Student: The target is a putative nucleic-acid-binding protein containing a Zn-ribbon, from Saliniramus. Its site mixes greasy side chains with charged groups and exposed backbone. How does a binder cover the former without leaving the latter short of polar partners?

The target sequence is: MGTAKDLYREGCRKGELRLFKCSECGALEAFARDFCPRCGAPDPSTVRAGGRGVVAAITVAHIAPDPQYRARVPYGICLVDLEEGVRVMGNCSPGIAVGDHVELSFAERGEAYLLQFTATGDEDR

The starting minibinder, of 66 residues, is: GEEYKEAIRLAREILKRYAKKGRDREDIKDLYLMFDFLKFQFPEEEEEIEEEFEEVMEEFEELAQQ

Predicted complex (target, then binder):
Amino acid sequence: MGTAKDLYREGCRKGELRLFKCSECGALEAFARDFCPRCGAPDPSTVRAGGRGVVAAITVAHIAPDPQYRARVPYGICLVDLEEGVRVMGNCSPGIAVGDHVELSFAERGEAYLLQFTATGDEDR
Amino acid sequence: GEEYKEAIRLAREILKRYAKKGRDREDIKDLYLMFDFLKFQFPEEEEEIEEEFEEVMEEFEELAQQ
Repeated sequence: MGTAKDLYREGCRKGELRLFKCSECGALEAFARDFCPRCGAPDPSTVRAGGRGVVAAITVAHIAPDPQYRARVPYGICLVDLEEGVRVMGNCSPGIAVGDHVELSFAERGEAYLLQFTATGDEDR
Repeated sequence: GEEYKEAIRLAREILKRYAKKGRDREDIKDLYLMFDFLKFQFPEEEEEIEEEFEEVMEEFEELAQQ
């Protein structure tokens, strides 16, 4: 979906993650589809994600592809269940564990914006 | 840089280790999710990302059939 990618990038430039909500059954998806995967309805609307979620899975990259050049290890790649019920992928620190509460931020990587998840420190602030 | 290629390489390594642990159909849903996000994060490289995904899926299927 070219239009979905444009909406995603526009959202990231504004500091928001846009989700797609089915108008018939209310299912939320991270990516636009021609038809809702739950009920088959077309024409989803967009909803701004709140950015909070819980880590559902994490893997830590410990292998440096080439120690002579640039090593990006260790870092985490995580799957996060957003409060809205949508699972998304992003980067995180390797110390984050399954079940941790995280919030979304955005990191520029070259010409792209990557989803970055950081642990929420406290319930205050 | 070509940050998308580095991310794809690391994602392939992590997904291969994930698949080798004998995880079931939930692992394959996570693979689809990860590559969909890569395509959204690196839209100009969608064709290369799709090619990488197909190769990863072939490896995953071969590992799942042993």

Tutor: We can compare each candidate with the reference, the best design so far. All structures and binding outcomes here come from computation, not experiment.

Student: What about mutating the binder's leucine 33 to methionine, methionine 34 to phenylalanine and phenylalanine 37 to methionine? These helix 2 residues cover a target patch including Phe31, Leu79, Arg87 and Met89.

Tutor: That is predicted to be deleterious, so the start remains the reference. No reliable pose emerges; the reshuffled side chains may fit the patch poorly.

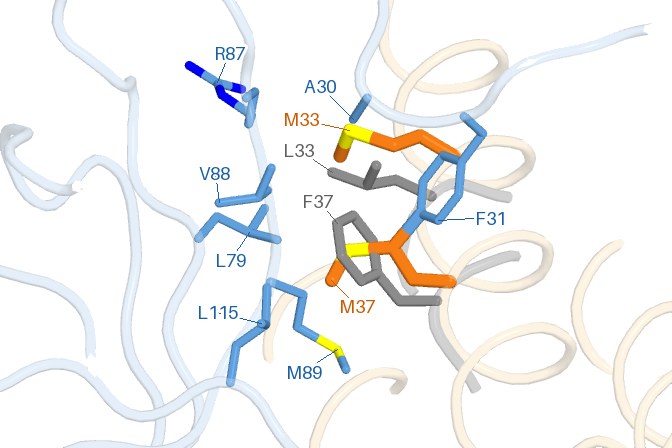
Phenylalanine 37 to methionine and leucine 33 to methionine near target Phe31, Arg87 and Met89, with old side chains gray, new ones orange and target residues blue. Here and below, any dashes link polar atoms that lie close in one sampled model; only those that persist from model to model count as bonds in the text.

Student: And methionine 34 to glutamine, aspartate 36 to asparagine and phenylalanine 42 to valine? The first touches target Leu79 and Met89, the second Phe31 and Arg33, the third Leu114.

Tutor: These are expected to hurt and are dropped. The binder cannot be placed confidently, perhaps because it gives up both nonpolar surface and the charge that pairs with target Arg33.

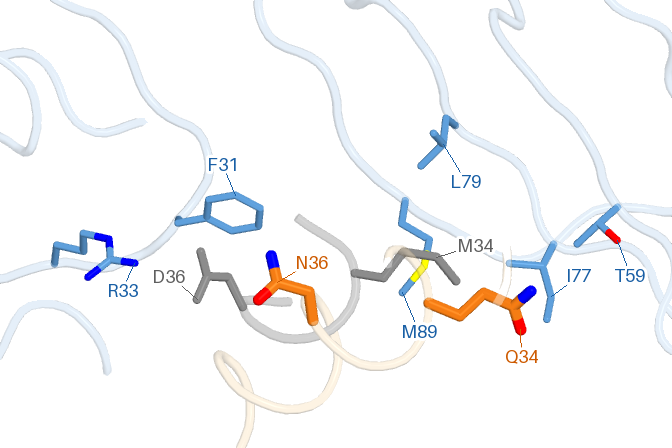
Methionine 34 to glutamine and aspartate 36 to asparagine, with target Phe31, Arg33, Leu79 and Met89.

Student: Consider glutamate 3 to lysine, isoleucine 14 to valine and aspartate 36 to valine. The glutamate pairs with target Arg72 and Arg109, the aspartate with Arg33, and the isoleucine meets Thr59 and Ile77.

Tutor: The prediction is deleterious, with no dependable pose, and the reference stands. Removing acids opposite arginines is a plausible cause, though no mutation is isolated.

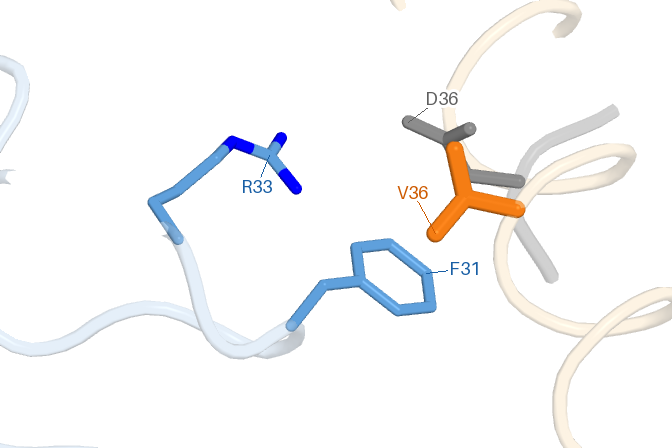
Aspartate 36 to valine near target Phe31 and Arg33, with the candidate laid onto the earlier pose.

Student: What of glutamate 2 to glycine, alanine 7 to tyrosine and phenylalanine 40 to tyrosine? Only the phenylalanine has steady contacts, with target Ala4, Lys5, Tyr8 and Phe31.

Tutor: This candidate is predicted to be beneficial and becomes the reference. Binder Tyr40 keeps those contacts, while Tyr7 reaches from helix 1 to target Tyr75, Ile77 and Met89 and hydrogen-bonds to Asn91. Filling that space may help, but the mutations share the credit.

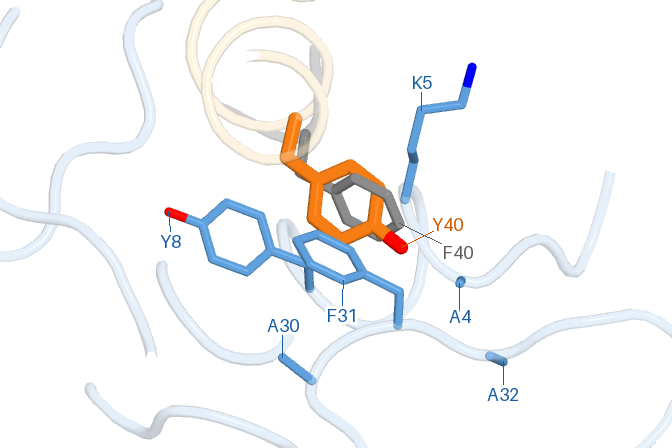
Phenylalanine 40 to tyrosine among target Ala4, Lys5, Tyr8 and Phe31.

Student: Take arginine 9 to leucine, phenylalanine 37 to asparagine and glutamate 46 to leucine. The arginine grazes target Ala61 and Ile63, the ring covers Ala30, Phe31, Val88 and Met89, and the glutamate pairs with Lys5.

Tutor: They are expected to hurt badly and are discarded. No pose is trustworthy. A small amide probably suits that greasy patch poorly, and leucine cannot keep the salt bridge.

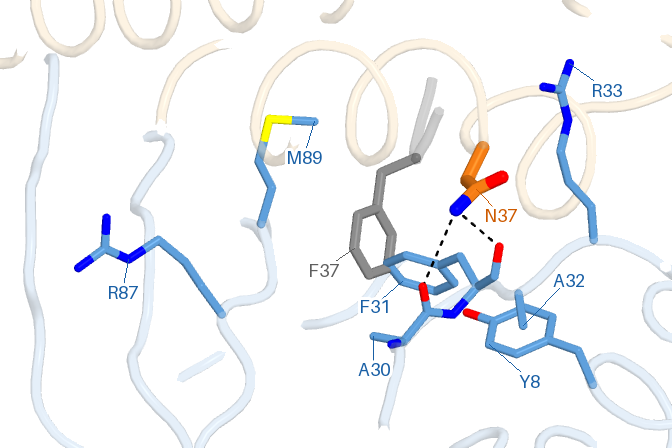
Phenylalanine 37 to asparagine near target Ala30, Phe31 and Met89.

Student: How about glutamate 6 to proline, leucine 33 to isoleucine and phenylalanine 37 to tryptophan? The glutamate brushes target Ile63, Pro65 and Tyr75; the leucine meets Phe31 and Arg87, beside the ring's patch.

Tutor: The predicted effect is neutral, so nothing is kept. Binder Trp37 adds target Tyr8, Leu17 and Leu115, while binder Ile33 and Pro43 lose target Phe31 and Arg9, respectively. Gains and losses may cancel.

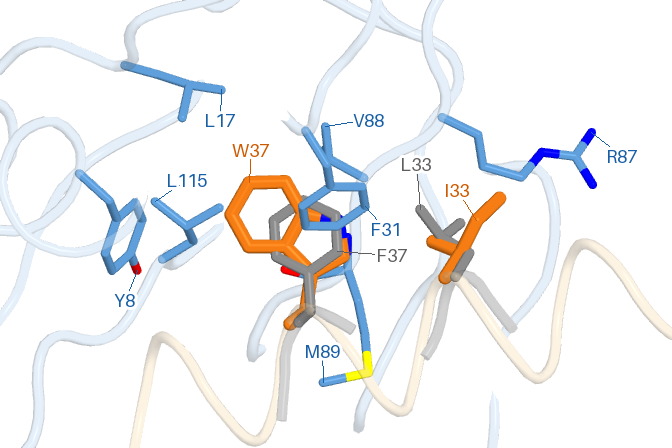
Phenylalanine 37 to tryptophan and leucine 33 to isoleucine, with target Tyr8, Phe31, Arg87 and Leu115.

Student: And glutamate 6 to isoleucine, tyrosine 40 to glutamine and proline 43 to glutamine? The glutamate's contacts are slight, the tyrosine lies against target Ala4, Lys5, Tyr8 and Phe31, and the proline against Arg9 and Tyr113.

Tutor: That set is predicted to be deleterious and is left behind. The pose shifts, binder Ile6 meets target Pro65, and binder Gln40 retains only target Phe31. With position 43 also detached, lost packing seems responsible.

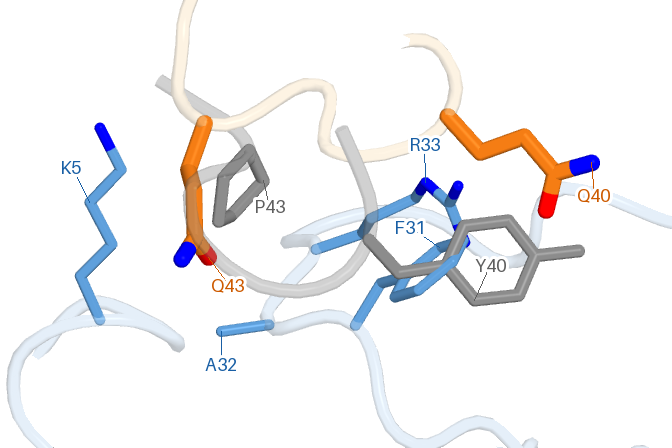
Tyrosine 40 to glutamine and proline 43 to glutamine near target Lys5 and Phe31, with the old binder laid onto the new pose.

Student: What does glutamine 41 to asparagine do? The glutamine touches target Tyr8, Tyr113 and Leu114, with a backbone-to-backbone hydrogen bond to Tyr113.

Tutor: It is expected to make little difference, so glutamine stays. The shorter amide keeps only target Leu114, but new hydrogen bonds from helix 1 may compensate.

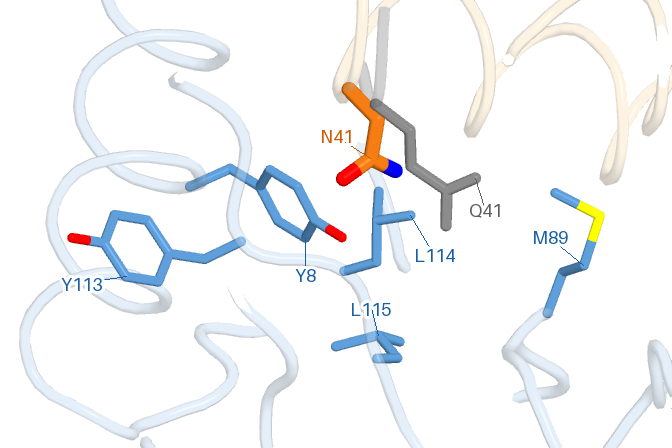
Glutamine 41 to asparagine beside target Tyr8, Tyr113 and Leu114.

Student: And phenylalanine 37 to tyrosine, on target Ala30, Phe31, Val88 and Met89?

Tutor: This is expected to help and is carried forward. The ring packs against target Phe31, Met89 and Leu115, and gains a hydrogen bond to the Leu115 backbone. The hydroxyl probably satisfies a polar group within a greasy pocket.

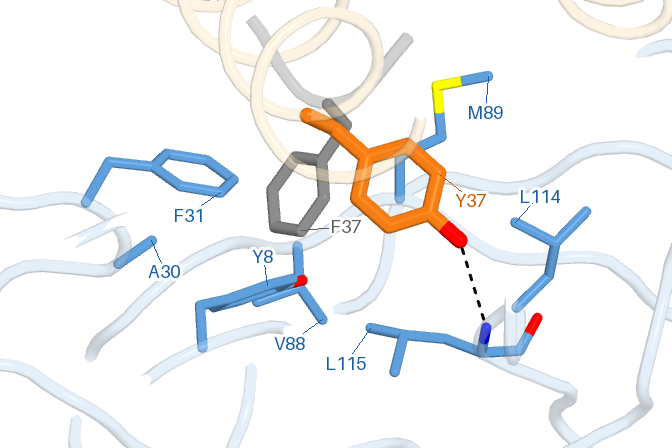
Phenylalanine 37 to tyrosine among target Phe31, Met89 and Leu115.

Student: Consider aspartate 30 to asparagine, tyrosine 40 to phenylalanine and phenylalanine 42 to methionine. Respectively, they pair with target Arg87, hydrogen-bond to the Ala32 backbone and touch Leu114.

Tutor: The prediction is strongly deleterious, and the reference holds. Without a credible pose, we can only suspect the missing charge and hydroxyl.

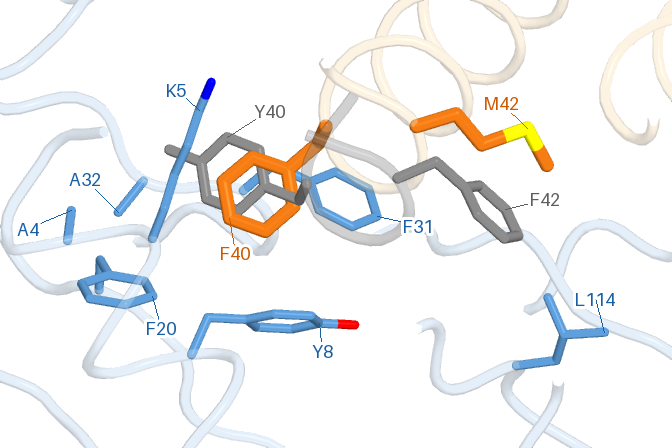
Tyrosine 40 to phenylalanine and phenylalanine 42 to methionine, with target Tyr8, Ala32 and Leu114.

Student: In helix 1, what about leucine 10 to alanine, isoleucine 14 to leucine and arginine 17 to lysine? All contact target Thr59; the leucine also covers Ala61, Tyr75 and Ile77, and the arginine bonds to the Ile58 backbone.

Tutor: Together they are predicted to be beneficial, giving a new reference. The alanine retains target Ile77, the leucine Thr59 and the lysine Ile58, while binder Leu38 regains target Met89. Less bulk may let the helices settle, though the contacts offer no clear explanation.

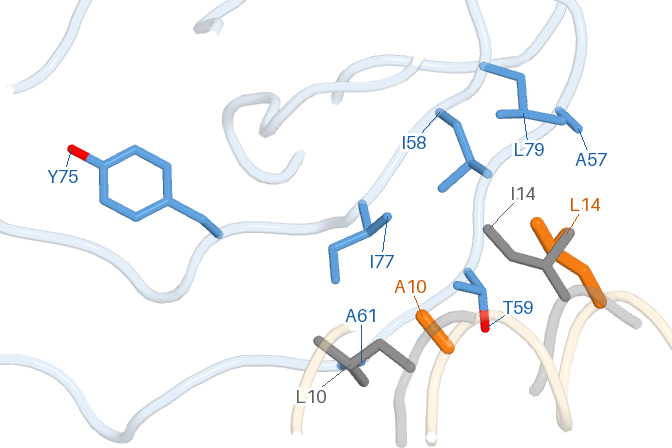
Leucine 10 to alanine and isoleucine 14 to leucine near target Thr59, Tyr75 and Ile77.

Student: And phenylalanine 42 to tyrosine, in the loop against target Leu114?

Tutor: It comes out neutral in the prediction and is not adopted. The ring meets target Ala112 instead, apparently an even trade.

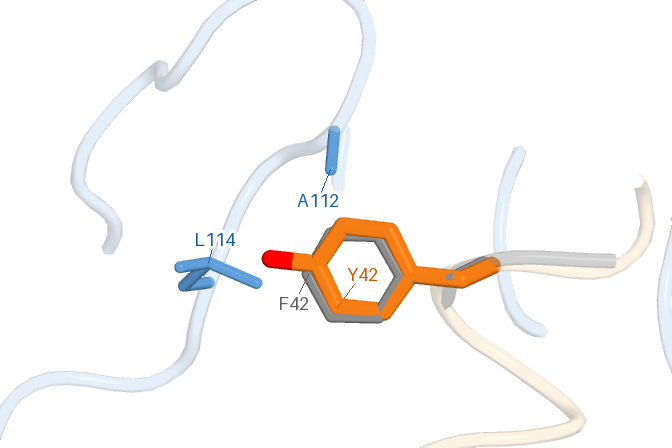
Phenylalanine 42 to tyrosine beside target Ala112 and Leu114.

Student: Take tyrosine 7 to serine, tyrosine 18 to leucine and tyrosine 37 to methionine. The first and third pack around target Met89, bonding to Asn91 and Leu115; the second skims Ala57 and Leu79.

Tutor: These are expected to hurt, so the tyrosines remain. Binder Ser7 hardly reaches target Ile77, and binder Met37 keeps much of the packing. Both hydrogen bonds vanish, which likely contributes.

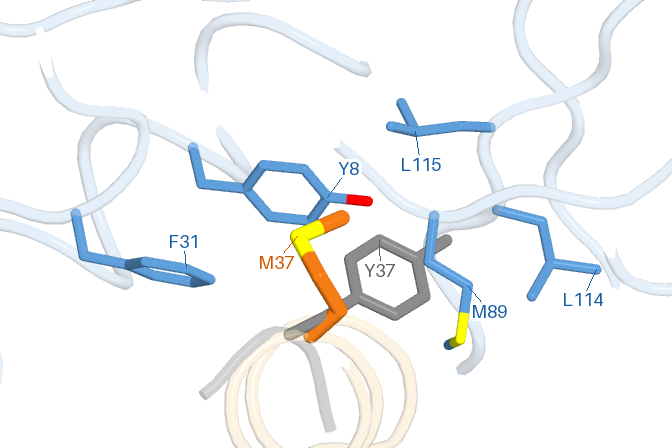
Tyrosine 37 to methionine among target Tyr8, Phe31, Met89 and Leu115.

Student: What of glutamine 41 to leucine? The glutamine touches target Tyr8 and Leu114 and bonds to the Tyr113 backbone.

Tutor: Leucine is predicted to be deleterious and is set aside. It keeps only target Leu114, and neighbouring packing thins. Asparagine loses similar contacts at no predicted cost, so polarity may matter more than that particular bond.

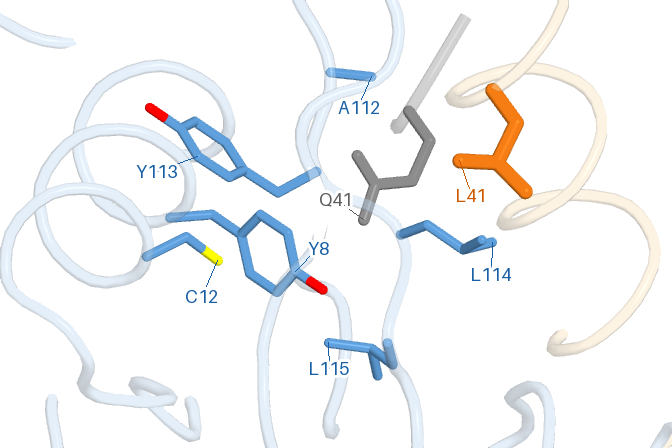
Glutamine 41 to leucine near target Tyr8, Tyr113 and Leu114.

Student: How about arginine 9 to tyrosine? The arginine only grazes target His62.

Tutor: The mutation is expected to help and joins the reference. Binder Tyr9 rests on target Ala61, and binder Glu6 and Ala10 gain target Tyr75 and Thr59, respectively. The ring may seat helix 1 more snugly.

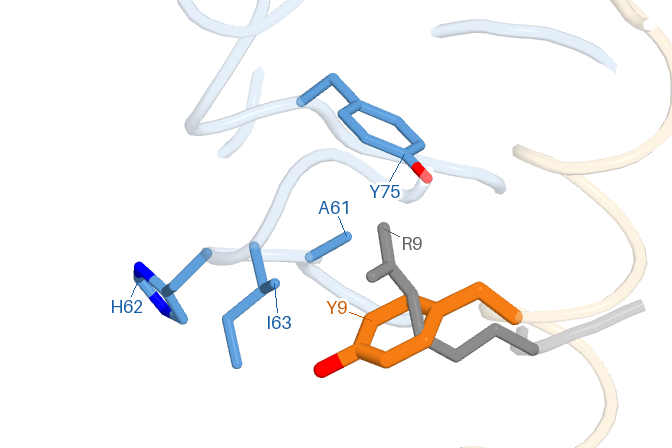
Arginine 9 to tyrosine beside target Ala61, His62 and Ile63.

Student: On this reference, what does glutamine 41 to leucine do, with the glutamine still contacting target Tyr8, Tyr113 and Leu114?

Tutor: Here it is expected to hurt greatly, and glutamine stays. Leucine holds only target Tyr8, which binder Tyr37 loses. Again, a nonpolar side chain seems ill suited beside this stretch of backbone.

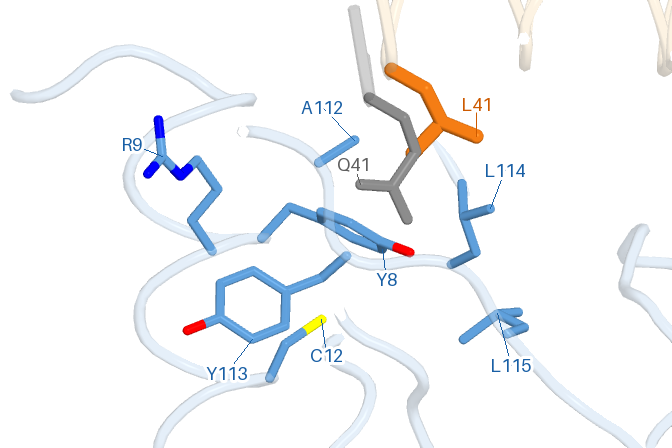
Glutamine 41 to leucine with target Tyr8, Arg9, Tyr113 and Leu114.

Student: And leucine 15 to valine, a helix 1 position with no steady target contact?

Tutor: It is predicted to be beneficial and is kept. Valine makes no steady contact either. Binder Asp30 gains packing against target Arg87, but the contacts do not really explain the result.

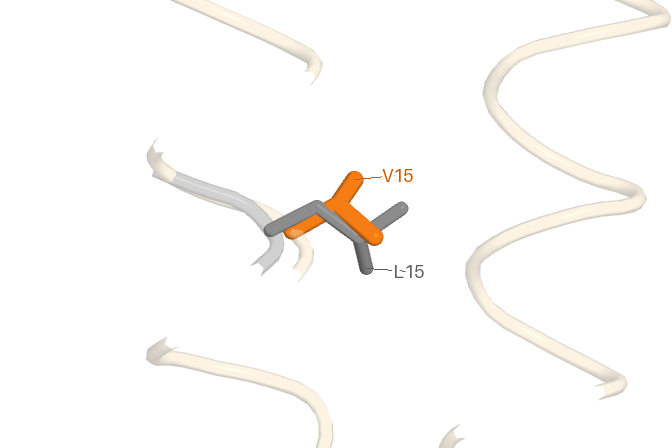
Leucine 15 to valine, with no target residue close enough to draw.

Student: What about alanine 10 to glutamine, against target Thr59 and Ile77?

Tutor: The predicted effect is severely deleterious, so alanine remains. Glutamine keeps only target Ile77; binder Tyr9 loses target Ala61, and binder Glu6 rearranges, losing its salt bridge to target Arg109. Since the earlier leucine is accommodated, polarity as well as length may be the trouble.

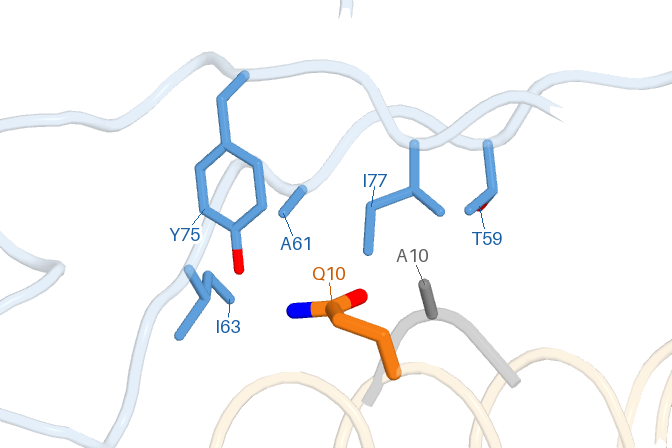
Alanine 10 to glutamine near target Thr59, Ala61 and Ile77.

Student: Which design is best overall?

Tutor: The reference that gains Val15, with predicted binding far better than the start's. It also carries Gly2, Tyr7, Tyr9, Ala10, Leu14, Lys17, Tyr37 and Tyr40.

Its sequence is: GGEYKEYIYAARELVKKYAKKGRDREDIKDLYLMFDYLKYQFPEEEEEIEEEFEEVMEEFEELAQQ

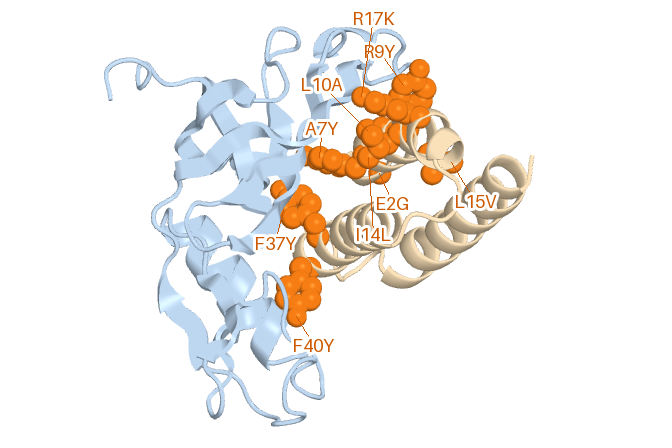
The final complex, with the target pale blue, the binder pale orange and side chains that differ from the start as orange spheres.

Student: So what does this target want from a binder?

Tutor: The predictions favor tyrosines that both pack and hydrogen-bond: position 7 to target Asn91, 37 to the Leu115 backbone and 40 to the Ala32 backbone. Of these, only position 37 is isolated by a single mutation. Around them, binder Leu33, Met34, Leu38 and Phe42 supply nonpolar cover, while acids at 3, 6, 30 and 46 meet target Arg72, Arg109, Arg87 and Lys5.

They also favor a ring at binder position 9, a small residue at 10 and an amide at 41. They disfavor leucine at 41 and glutamine at 10 and, less certainly because the mutations come in groups, removing the interface's aromatic rings or salt-bridging acids.